# Minibinder design review: the COQ10 START domain

The target is the START domain of the coenzyme Q-binding protein COQ10, from Bilateria.

Target sequence: MKLAQRAALGYMGGATRTLMRYSMNQMFDVVSEVEHYHKFVPYCKKSQVTSRRPGFLKADLVVGFPPVVESYTSSVTLARPHLVRAVCTEGKLFNHLLTIWKFSPGIHGQPDTCTLDFSVSFEFRSMIHSQMAHVFFSDAVRKNVNSFLVEAQRRYGKESILARRPQIVETS

Starting binder: MRPPTREEVREKFRELSPEQQRAVRQIVAEVSPRGQALVGEYVARGQVEILRRAFLILFGMFI

Co-folded model of the target and the binder:
Amino acid sequence: MKLAQRAALGYMGGATRTLMRYSMNQMFDVVSEVEHYHKFVPYCKKSQVTSRRPGFLKADLVVGFPPVVESYTSSVTLARPHLVRAVCTEGKLFNHLLTIWKFSPGIHGQPDTCTLDFSVSFEFRSMIHSQMAHVFFSDAVRKNVNSFLVEAQRRYGKESILARRPQIVETS
Amino acid sequence: MRPPTREEVREKFRELSPEQQRAVRQIVAEVSPRGQALVGEYVARGQVEILRRAFLILFGMFI
Repeated sequence: MKLAQRAALGYMGGATRTLMRYSMNQMFDVVSEVEHYHKFVPYCKKSQVTSRRPGFLKADLVVGFPPVVESYTSSVTLARPHLVRAVCTEGKLFNHLLTIWKFSPGIHGQPDTCTLDFSVSFEFRSMIHSQMAHVFFSDAVRKNVNSFLVEAQRRYGKESILARRPQIVETS
Repeated sequence: MRPPTREEVREKFRELSPEQQRAVRQIVAEVSPRGQALVGEYVARGQVEILRRAFLILFGMFI
């Protein structure tokens, strides 16, 4: 239906890599427990898991920047402690949104650290929205990844090692 | 389309409702200088409603 425009316009992807001073299981729990997002994720107003089975959940989410509000459903695949993969195909501005959170060992010999590889891909319907996505992407990723770090700190207390700065490895 | 002048952005910003002005200020606070310039382009074009919806999607949809 929109394949020709998809090839010509608006396809965007990016990835970041961040060293986390929390274990893979700790960060997996923060990211995979979608029912708590409305308490800490920027602009998230409602987060309700509507079905759950081993390795999978669906969630209804509402994000708001009043008076603008958007609702969507995410289908989430889980492989503890390494993977949270979410697909949303309902989009007024996109054809689809795919986010992938991958956790791997962090600092050698320090099991209370992990590496987060976050990636996102989406297809926009117009050049105006693609320009916005391209320009805002790093800021949006930084703010959101930071919110998960703050929640980890709230849940688990002190970091295992000092340096906390997210590292943006690559965008686009 | 050519980038707007600072004066054009400033004039259009003053014409926004107080609520729209607050939204623009909040978006400006969240983004890099490159993002701030793009916000200015949307303000100058009278496209604040498109701007705030795209902002919400980009900053709010991470699962």

Every structure and binding effect described below was calculated, not measured, and would need experiments to confirm it.

## 1. p.Ala54Tyr and p.Leu58Ser

This variant, with two edits in helix 4 of the binder, is predicted to bind better than the starting design, and it became the baseline. Ala54 had touched only the target's Met132. Tyr54 kept that contact and added Leu93, Phe124 and His129. Leu58 had packed against the target's Phe122, Ala133 and Phe136, whereas Ser58 held only Phe136. The larger aromatic ring at 54 probably helped by covering more of the target, but the pair was tested together, so the gain can't be assigned to either edit.

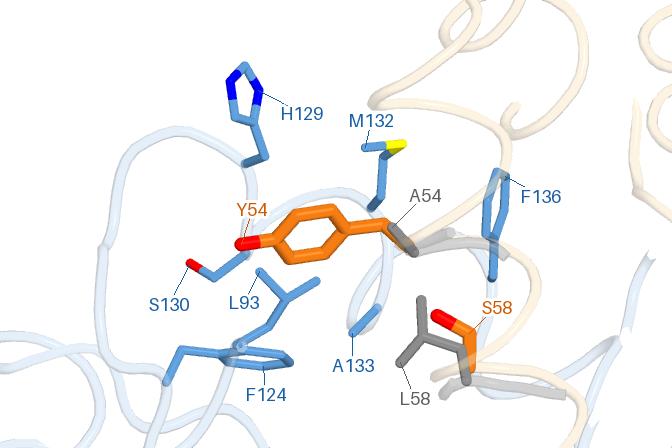
Binder edits p.Ala54Tyr and p.Leu58Ser near target residues Leu93, Phe124, His129, Met132 and Phe136, with the old side chains in gray, the new ones in orange and the target's residues in blue. The close-ups each come from a single predicted structure, whose polar contacts are dashed; some don't hold up in repeat predictions, and the text doesn't count them.

## 2. p.Val28Leu and p.Arg52His

With p.Val28Leu in helix 2 and p.Arg52His in helix 4, the modelled interaction gets stronger, and the variant replaced the baseline. Residue 28 had no steady contact with the target before or after. Arg52 had lain against the target's Phe65, Pro67 and Val68. His52 kept Phe65 and Val68, and its side chain gained a hydrogen bond to the backbone of Phe65. That polar contact may explain part of the improvement, though p.Val28Leu could have contributed through the binder's own packing.

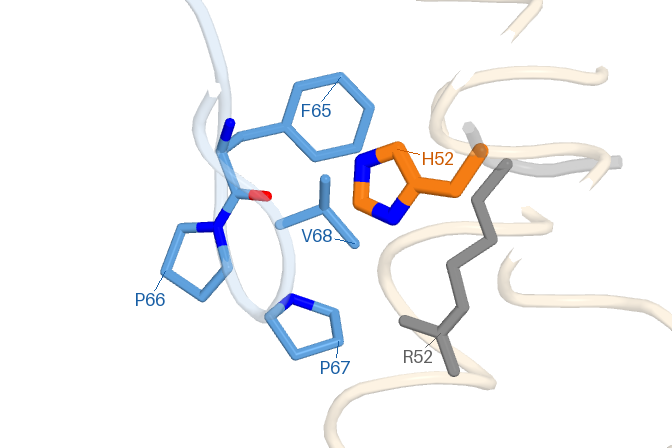
Binder edit p.Arg52His near target residues Phe65, Pro66, Pro67 and Val68.

## 3. p.His52Arg and p.Tyr54Ala

Restoring the starting residues at two helix 4 positions is predicted to diminish binding, so the baseline stayed. Tyr54 had packed against the target's Leu93, Phe124, His129 and Met132, and Ala54 kept only Met132. Arg52 still touched Phe65, Pro67 and Val68, with its side chain now hydrogen bonded to the backbone of Pro66 instead of Phe65. Alanine is much smaller than tyrosine, so lost coverage at 54 is a likely reason. The variant doesn't separate that from the change at 52.

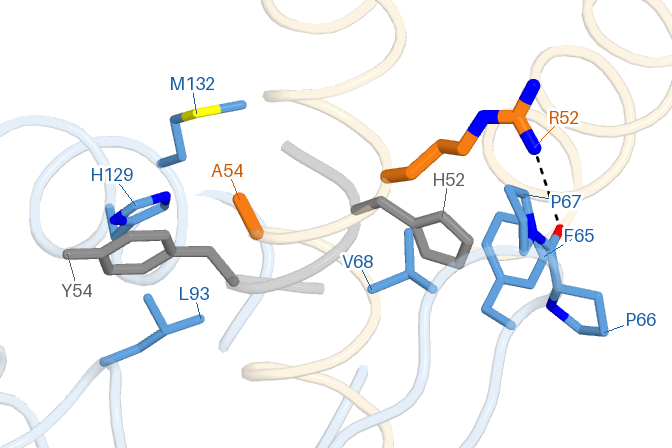
Binder edits p.His52Arg and p.Tyr54Ala near target residues Phe65, Pro66, Val68, Leu93, His129 and Met132.

## 4. p.Ile57Val and p.Ile63Ala

Trimming Ile57 in helix 4 and Ile63 in the C-terminal loop is predicted to make binding far worse, and the baseline was kept. Ile57 had touched the target's Leu93, Phe94, Phe122 and Phe124, while Val57 reached only the first two. Ile63 had packed against Val34, Tyr37 and Leu61. Ala63 lost Val34, and its backbone hydrogen bond moved from Tyr72 to Ser74. Both edits remove nonpolar bulk from a largely nonpolar surface, which probably accounts for some of the loss.

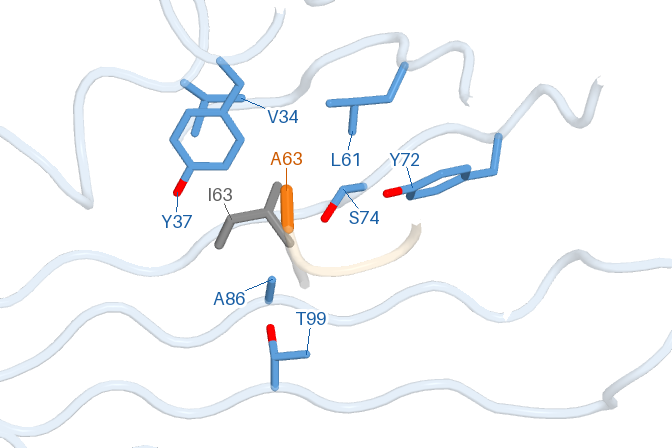
Binder edit p.Ile63Ala near target residues Val34, Tyr37, Leu61, Tyr72 and Ser74.

## 5. p.Glu30Ala and p.Gly35Ala

This variant came out about level with the baseline, which was left in place. Glu30, in helix 2, had formed a salt bridge with the target's Lys143 and a hydrogen bond to Tyr43. Ala30 lost both, though its backbone hydrogen bonded to Lys143. In helix 3, Gly35 had only grazed Val135 and Phe136, and Ala35 packed against Phe136. The small nonpolar gain at 35 may have offset the lost charge pairing at 30, but this result can't show that.

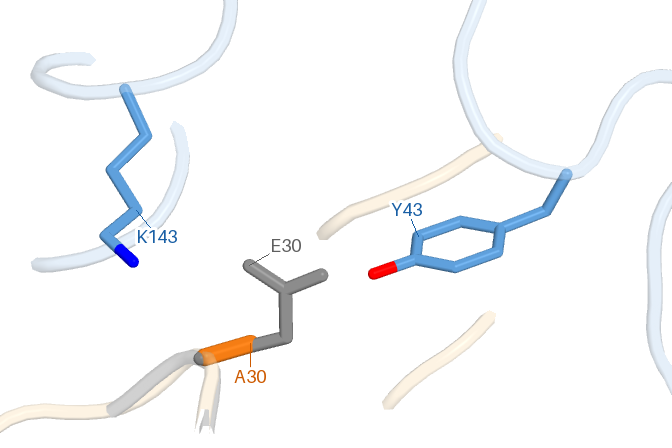
Binder edit p.Glu30Ala near target residues Tyr43 and Lys143.

## 6. p.Met1Glu, p.Leu51Pro and p.Phe62Leu

These three edits together are predicted to boost binding, and the variant became the new baseline. Residue 1, in the N-terminal loop, had no steady target contact either way. In helix 4, Leu51 had packed against the target's Met132, and Pro51 added Phe136. In the C-terminal loop, Phe62 had lain against Trp101, Phe118, Ala140, Val141 and Asn144. Leu62 held Asn144 and picked up Val41 and Phe148. Its backbone kept the hydrogen bond to Trp101 but lost the one to Thr99. With contacts both gained and lost, the interface doesn't clearly explain the improvement.

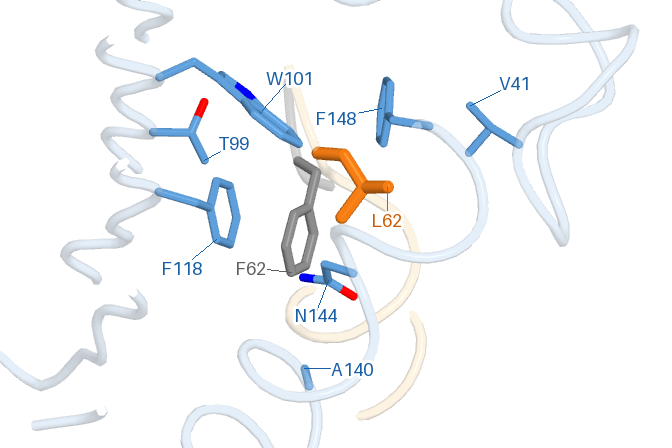
Binder edit p.Phe62Leu near target residues Val41, Trp101, Phe118, Asn144 and Phe148.

## 7. p.Ala29Asp, p.Leu56Met and p.Phe59Tyr

The modelled interaction gets weaker with this combination, and the baseline was retained. Ala29, in helix 2, had just brushed the target's Lys143, and Asp29 made no steady contact. In helix 4, Met56 kept Leu56's contacts with Gly64 and Phe65 but exchanged Val68 for Tyr43. Also in helix 4, Phe59 had packed against Phe136, Asp139 and Ala140, and Tyr59 lost Phe136. Tyrosine's polar hydroxyl may suit that aromatic neighbor less well, though any of the three edits could be responsible.

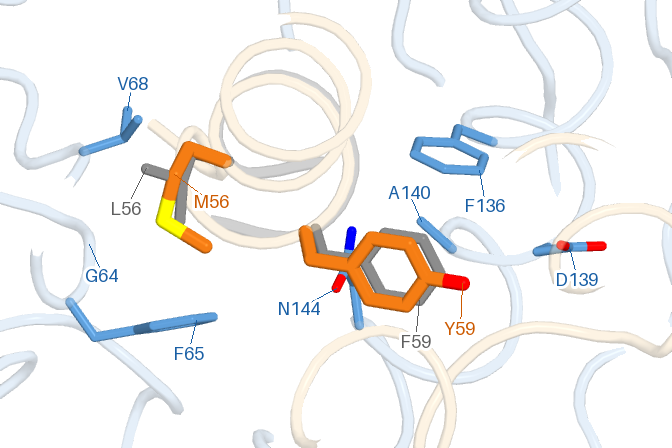
Binder edits p.Leu56Met and p.Phe59Tyr near target residues Gly64, Phe65, Val68, Phe136, Asp139 and Ala140.

## 8. p.Arg53Gln, p.Tyr54Trp and p.Ser58Lys

Changing these three helix 4 residues is predicted to weaken binding greatly, so the baseline didn't move. Arg53 had formed a salt bridge with the target's Glu70 and packed against Val68 and Leu93, while Gln53 only skimmed Ile128. Trp54 kept Met132, Ala133 and Phe136 but lost Leu93, Phe122 and His129. Lys58 formed a salt bridge with Asp139, yet sat close to the like-charged Lys143. Glutamine has no charge to pair with Glu70, a plausible part of the loss.

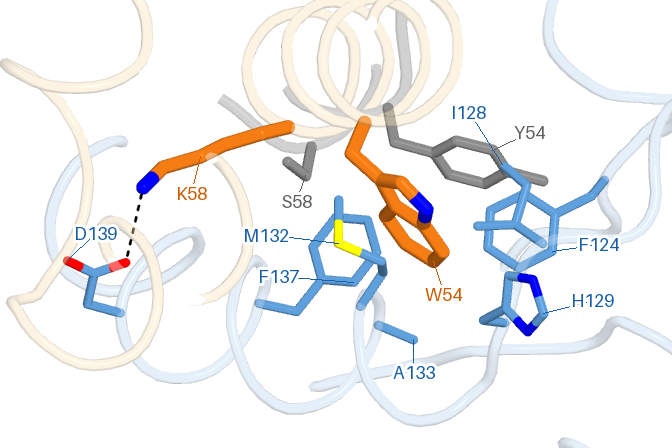
Binder edits p.Tyr54Trp and p.Ser58Lys near target residues Phe124, Ile128, Met132, Phe137 and Asp139.

## 9. p.Gly60Val and p.Leu62Tyr

With p.Gly60Val at the end of helix 4 and p.Leu62Tyr in the loop after it, predicted binding falls sharply, and the baseline stood. Gly60 had only grazed the target's Val63 and Tyr72, and Val60 packed against Tyr43 and Val63. Tyr62 reached Trp101 and Phe118 but gave up Val41 and Phe148. Nearby, Ile63 lost its backbone hydrogen bond to Ser74. The added size at 60 and 62 may have disturbed this end of the binder, despite the new contacts.

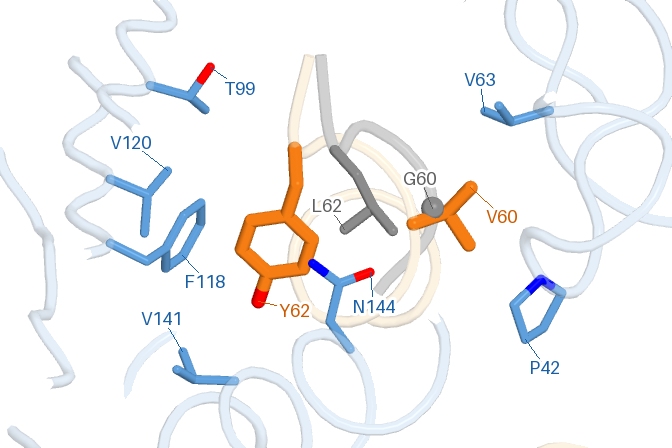
Binder edits p.Gly60Val and p.Leu62Tyr near target residues Val63, Thr99, Phe118 and Asn144.

## 10. p.Ser32Leu and p.Met61Lys

These two loop edits are predicted to make binding far worse, and they were not carried forward. In the baseline, Ser32 hydrogen bonded to the target's Asp139 through both its backbone and its side chain, and Met61 packed against Tyr72, Phe94 and Leu97. The variant's placement on the target was too uncertain to read new contacts from. Leucine's side chain can't hydrogen bond, and lysine puts a charge where methionine met mostly nonpolar groups, so either edit could plausibly have hurt.

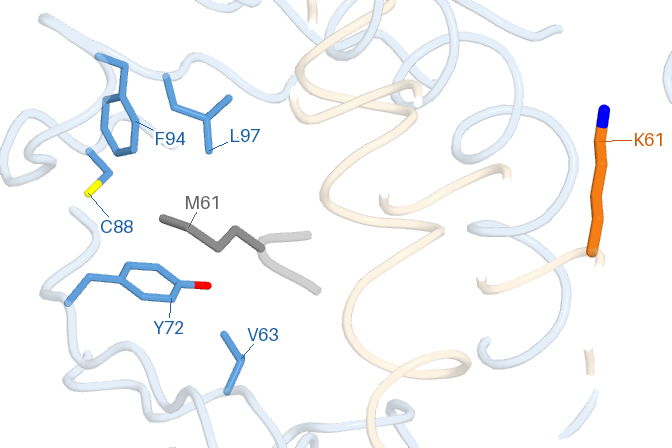
Binder edit p.Met61Lys laid onto the earlier design's pose, near target residues Tyr72, Phe94 and Leu97.

## 11. p.Ser58Leu and p.Met61Ala

Here too the modelled interaction gets much weaker, and the baseline remained. Leu58, in helix 4, touched the target's Phe122, Ala133 and Phe136, where Ser58 had touched Phe136 and Phe137. The backbone hydrogen bond to Asn144 survived. In the loop, Ala61 kept Tyr72 but lost Met61's contacts with Phe94 and Leu97. The shorter side chain at 61 is a reasonable suspect, while extra nonpolar contact at 58 brought no visible benefit.

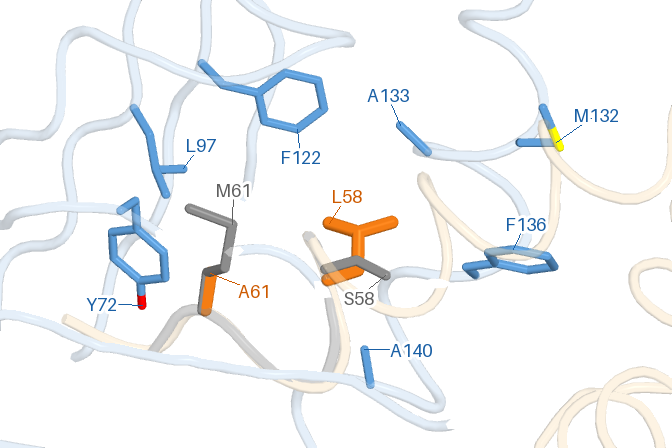
Binder edits p.Ser58Leu and p.Met61Ala near target residues Tyr72, Leu97, Phe122, Ala133 and Phe136.

## 12. p.Glu49Phe, p.Leu62Asn and p.Ile63Val

This trio is predicted to diminish binding severely, and the baseline was unchanged. In helix 4, Glu49 had just brushed the target's Val68, and Phe49 packed against Pro67 and Val68. In the C-terminal loop, Asn62 kept Asn144 and Phe148 but lost Val41. Val63 lost Val76, along with backbone hydrogen bonds to Tyr72 and Ser74. Asparagine's polar side chain probably suits the nonpolar surroundings of 62 poorly, though the losses at 63 may matter as much.

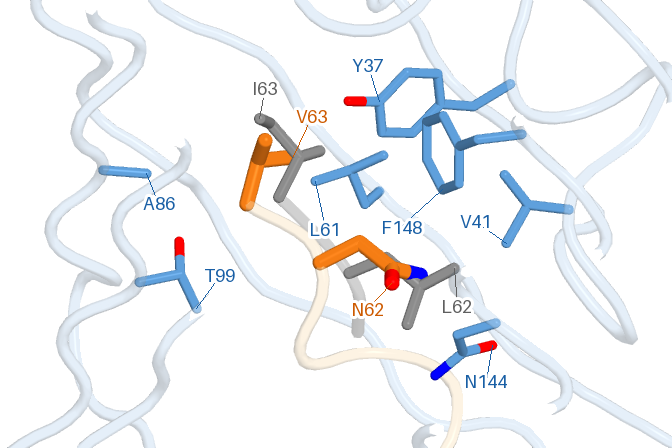
Binder edits p.Leu62Asn and p.Ile63Val near target residues Val41, Leu61, Ala86, Asn144 and Phe148.

## 13. p.Ala23Val and p.Ser32Thr

Although both substitutions look modest, predicted binding is far worse, and the baseline held. Val23, in helix 2, still packed against the target's Phe65, as Ala23 had. In the loop after that helix, Thr32 merely grazed Asp139, losing both hydrogen bonds that Ser32 had made. Those lost polar contacts are the clearest local change and may underlie the drop, but the edit at 23 wasn't tested alone.

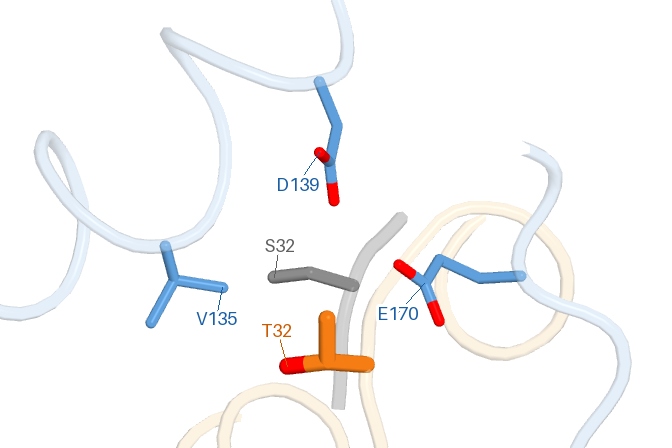
Binder edit p.Ser32Thr near target residues Val135 and Asp139.

## 14. p.Ala23Ile, p.Ile50Thr and p.Ile57Val

This variant is predicted to bind about as well as the baseline, which was not replaced. Ile23, in helix 2, still met the target's Phe65, and Thr50, in helix 4, still met His129. Also in helix 4, Val57 kept Leu93 and Phe94 but lost Leu97 and Phe122. Elsewhere, Arg22's side chain gained a hydrogen bond to the backbone of Pro66, while Glu19 lost Pro66 and Pro67. These gains and losses may roughly cancel.

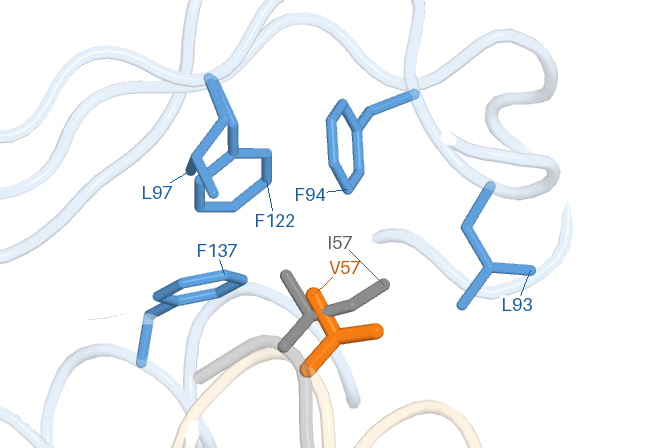
Binder edit p.Ile57Val near target residues Leu93, Phe94, Leu97 and Phe122.

## 15. p.His52Arg and p.Leu62Phe

Returning both positions to their starting residues is predicted to make the variant bind worse, and the baseline stayed. In helix 4, Arg52 lost His52's contacts with the target's Phe65 and Val68, and its side chain hydrogen bonded to the backbone of Pro66 rather than Phe65. Phe62, in the loop, kept all of Leu62's contacts and added Tyr37 and Phe118. Since position 62 gained contacts, the change at 52 may be the costlier one, but that isn't settled.

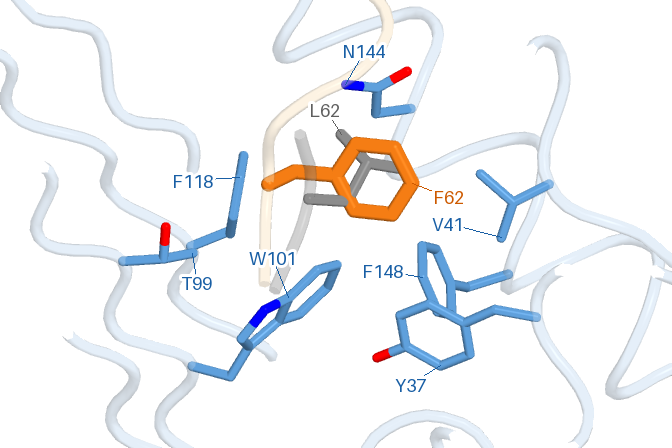
Binder edit p.Leu62Phe near target residues Tyr37, Val41, Trp101, Phe118, Asn144 and Phe148.

## 16. p.Glu19Tyr, p.Ala23Val and p.Tyr42Val

Predicted binding drops steeply with these edits, two in helix 2 and one in helix 3, and the baseline was kept. In that baseline, Glu19 packed against the target's Pro66 and Pro67, Ala23 against Phe65, and Tyr42 against His129 and Met132, with a hydrogen bond to His129. The model gave no dependable placement for the variant, so its contacts are unknown. Valine can't replace tyrosine's side-chain hydrogen bond, which may be one cause.

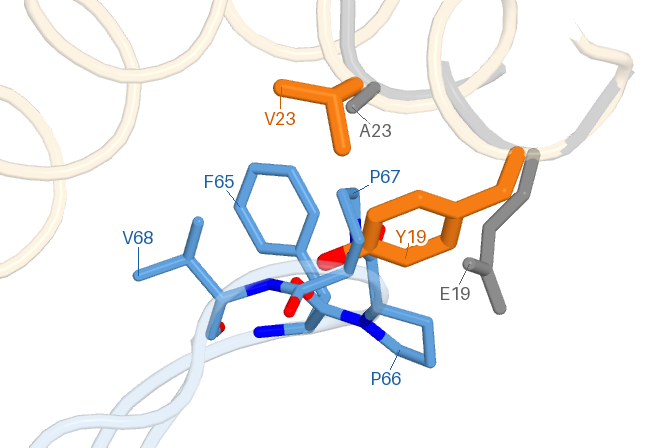
Binder edits p.Glu19Tyr and p.Ala23Val laid onto the earlier design's pose, near target residues Phe65, Pro66, Pro67 and Val68.

## 17. p.Tyr54Trp and p.Phe55Glu

These neighboring helix 4 edits are predicted to cost a great deal of binding, and the baseline was not displaced. Tyr54 had packed against the target's Leu93, Phe122, His129, Met132, Ala133 and Phe136, and Phe55 against Tyr43, Phe65 and Phe136. Again, the variant's position on the target was too doubtful to interpret. A charged glutamate in place of phenylalanine is a poor match for those aromatic neighbors and is a likely contributor.

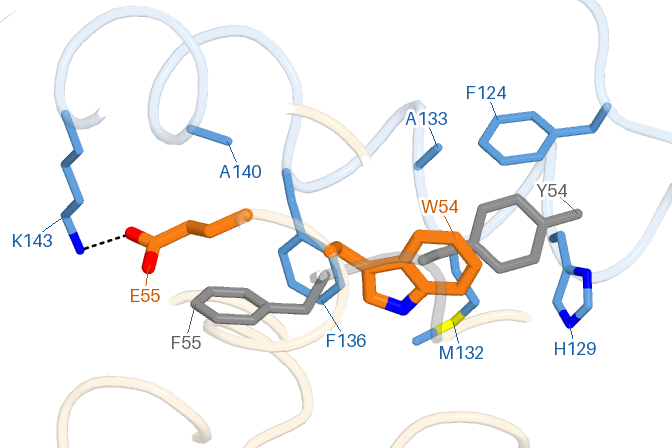
Binder edits p.Tyr54Trp and p.Phe55Glu near target residues His129, Met132, Ala133 and Phe136.

## The final design

The best design was the variant from the sixth trial. It carries p.Met1Glu, p.Val28Leu, p.Leu51Pro, p.Arg52His, p.Ala54Tyr, p.Leu58Ser and p.Phe62Leu, and is predicted to bind far better than the starting design.

Final binder: ERPPTREEVREKFRELSPEQQRAVRQILAEVSPRGQALVGEYVARGQVEIPHRYFLISFGMLI

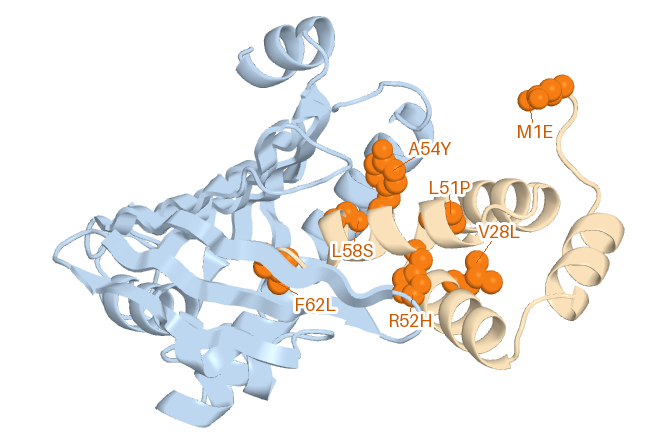
The whole final complex, with the target in pale blue, the binder in pale orange and the side chains that differ from the start as orange spheres.

## What this target wants from a binder

The predictions favor a mostly nonpolar helix 4 and C-terminal loop, with polar groups at a few specific places. Nearly all of these lessons come from combined edits, so they are leads, not isolated effects.

Position 54 favors tyrosine, which spans the target's Leu93, Phe122, His129, Met132 and Phe136. Alanine came with a loss, and tryptophan with a large loss twice, always alongside other edits. At 52, histidine beat arginine in all three comparisons. Serine is the safer choice at 58, since leucine and lysine both appeared in much weaker variants.

In the loop, leucine at 62 suits Val41 and Phe148 of the target. Tyrosine, asparagine and phenylalanine all accompanied losses. Methionine at 61 and isoleucine at 63 are best left alone: every variant that changed them was far worse. Position 57 is more forgiving, because valine was tolerated in one combination.

Polar contacts deserve equal care. Serine at 32 pairs with the target's Asp139, and both replacements came with large losses. Arg53 faces Glu70, and Tyr42 faces His129; each was changed only once, in a much weaker variant. The salt bridge from Glu30 to Lys143 looks less critical, since losing it alongside p.Gly35Ala changed little.

Above all, avoid putting a charge where Phe55 or Met61 meets the target's nonpolar and aromatic surface, and don't assume that more contacts mean stronger predicted binding.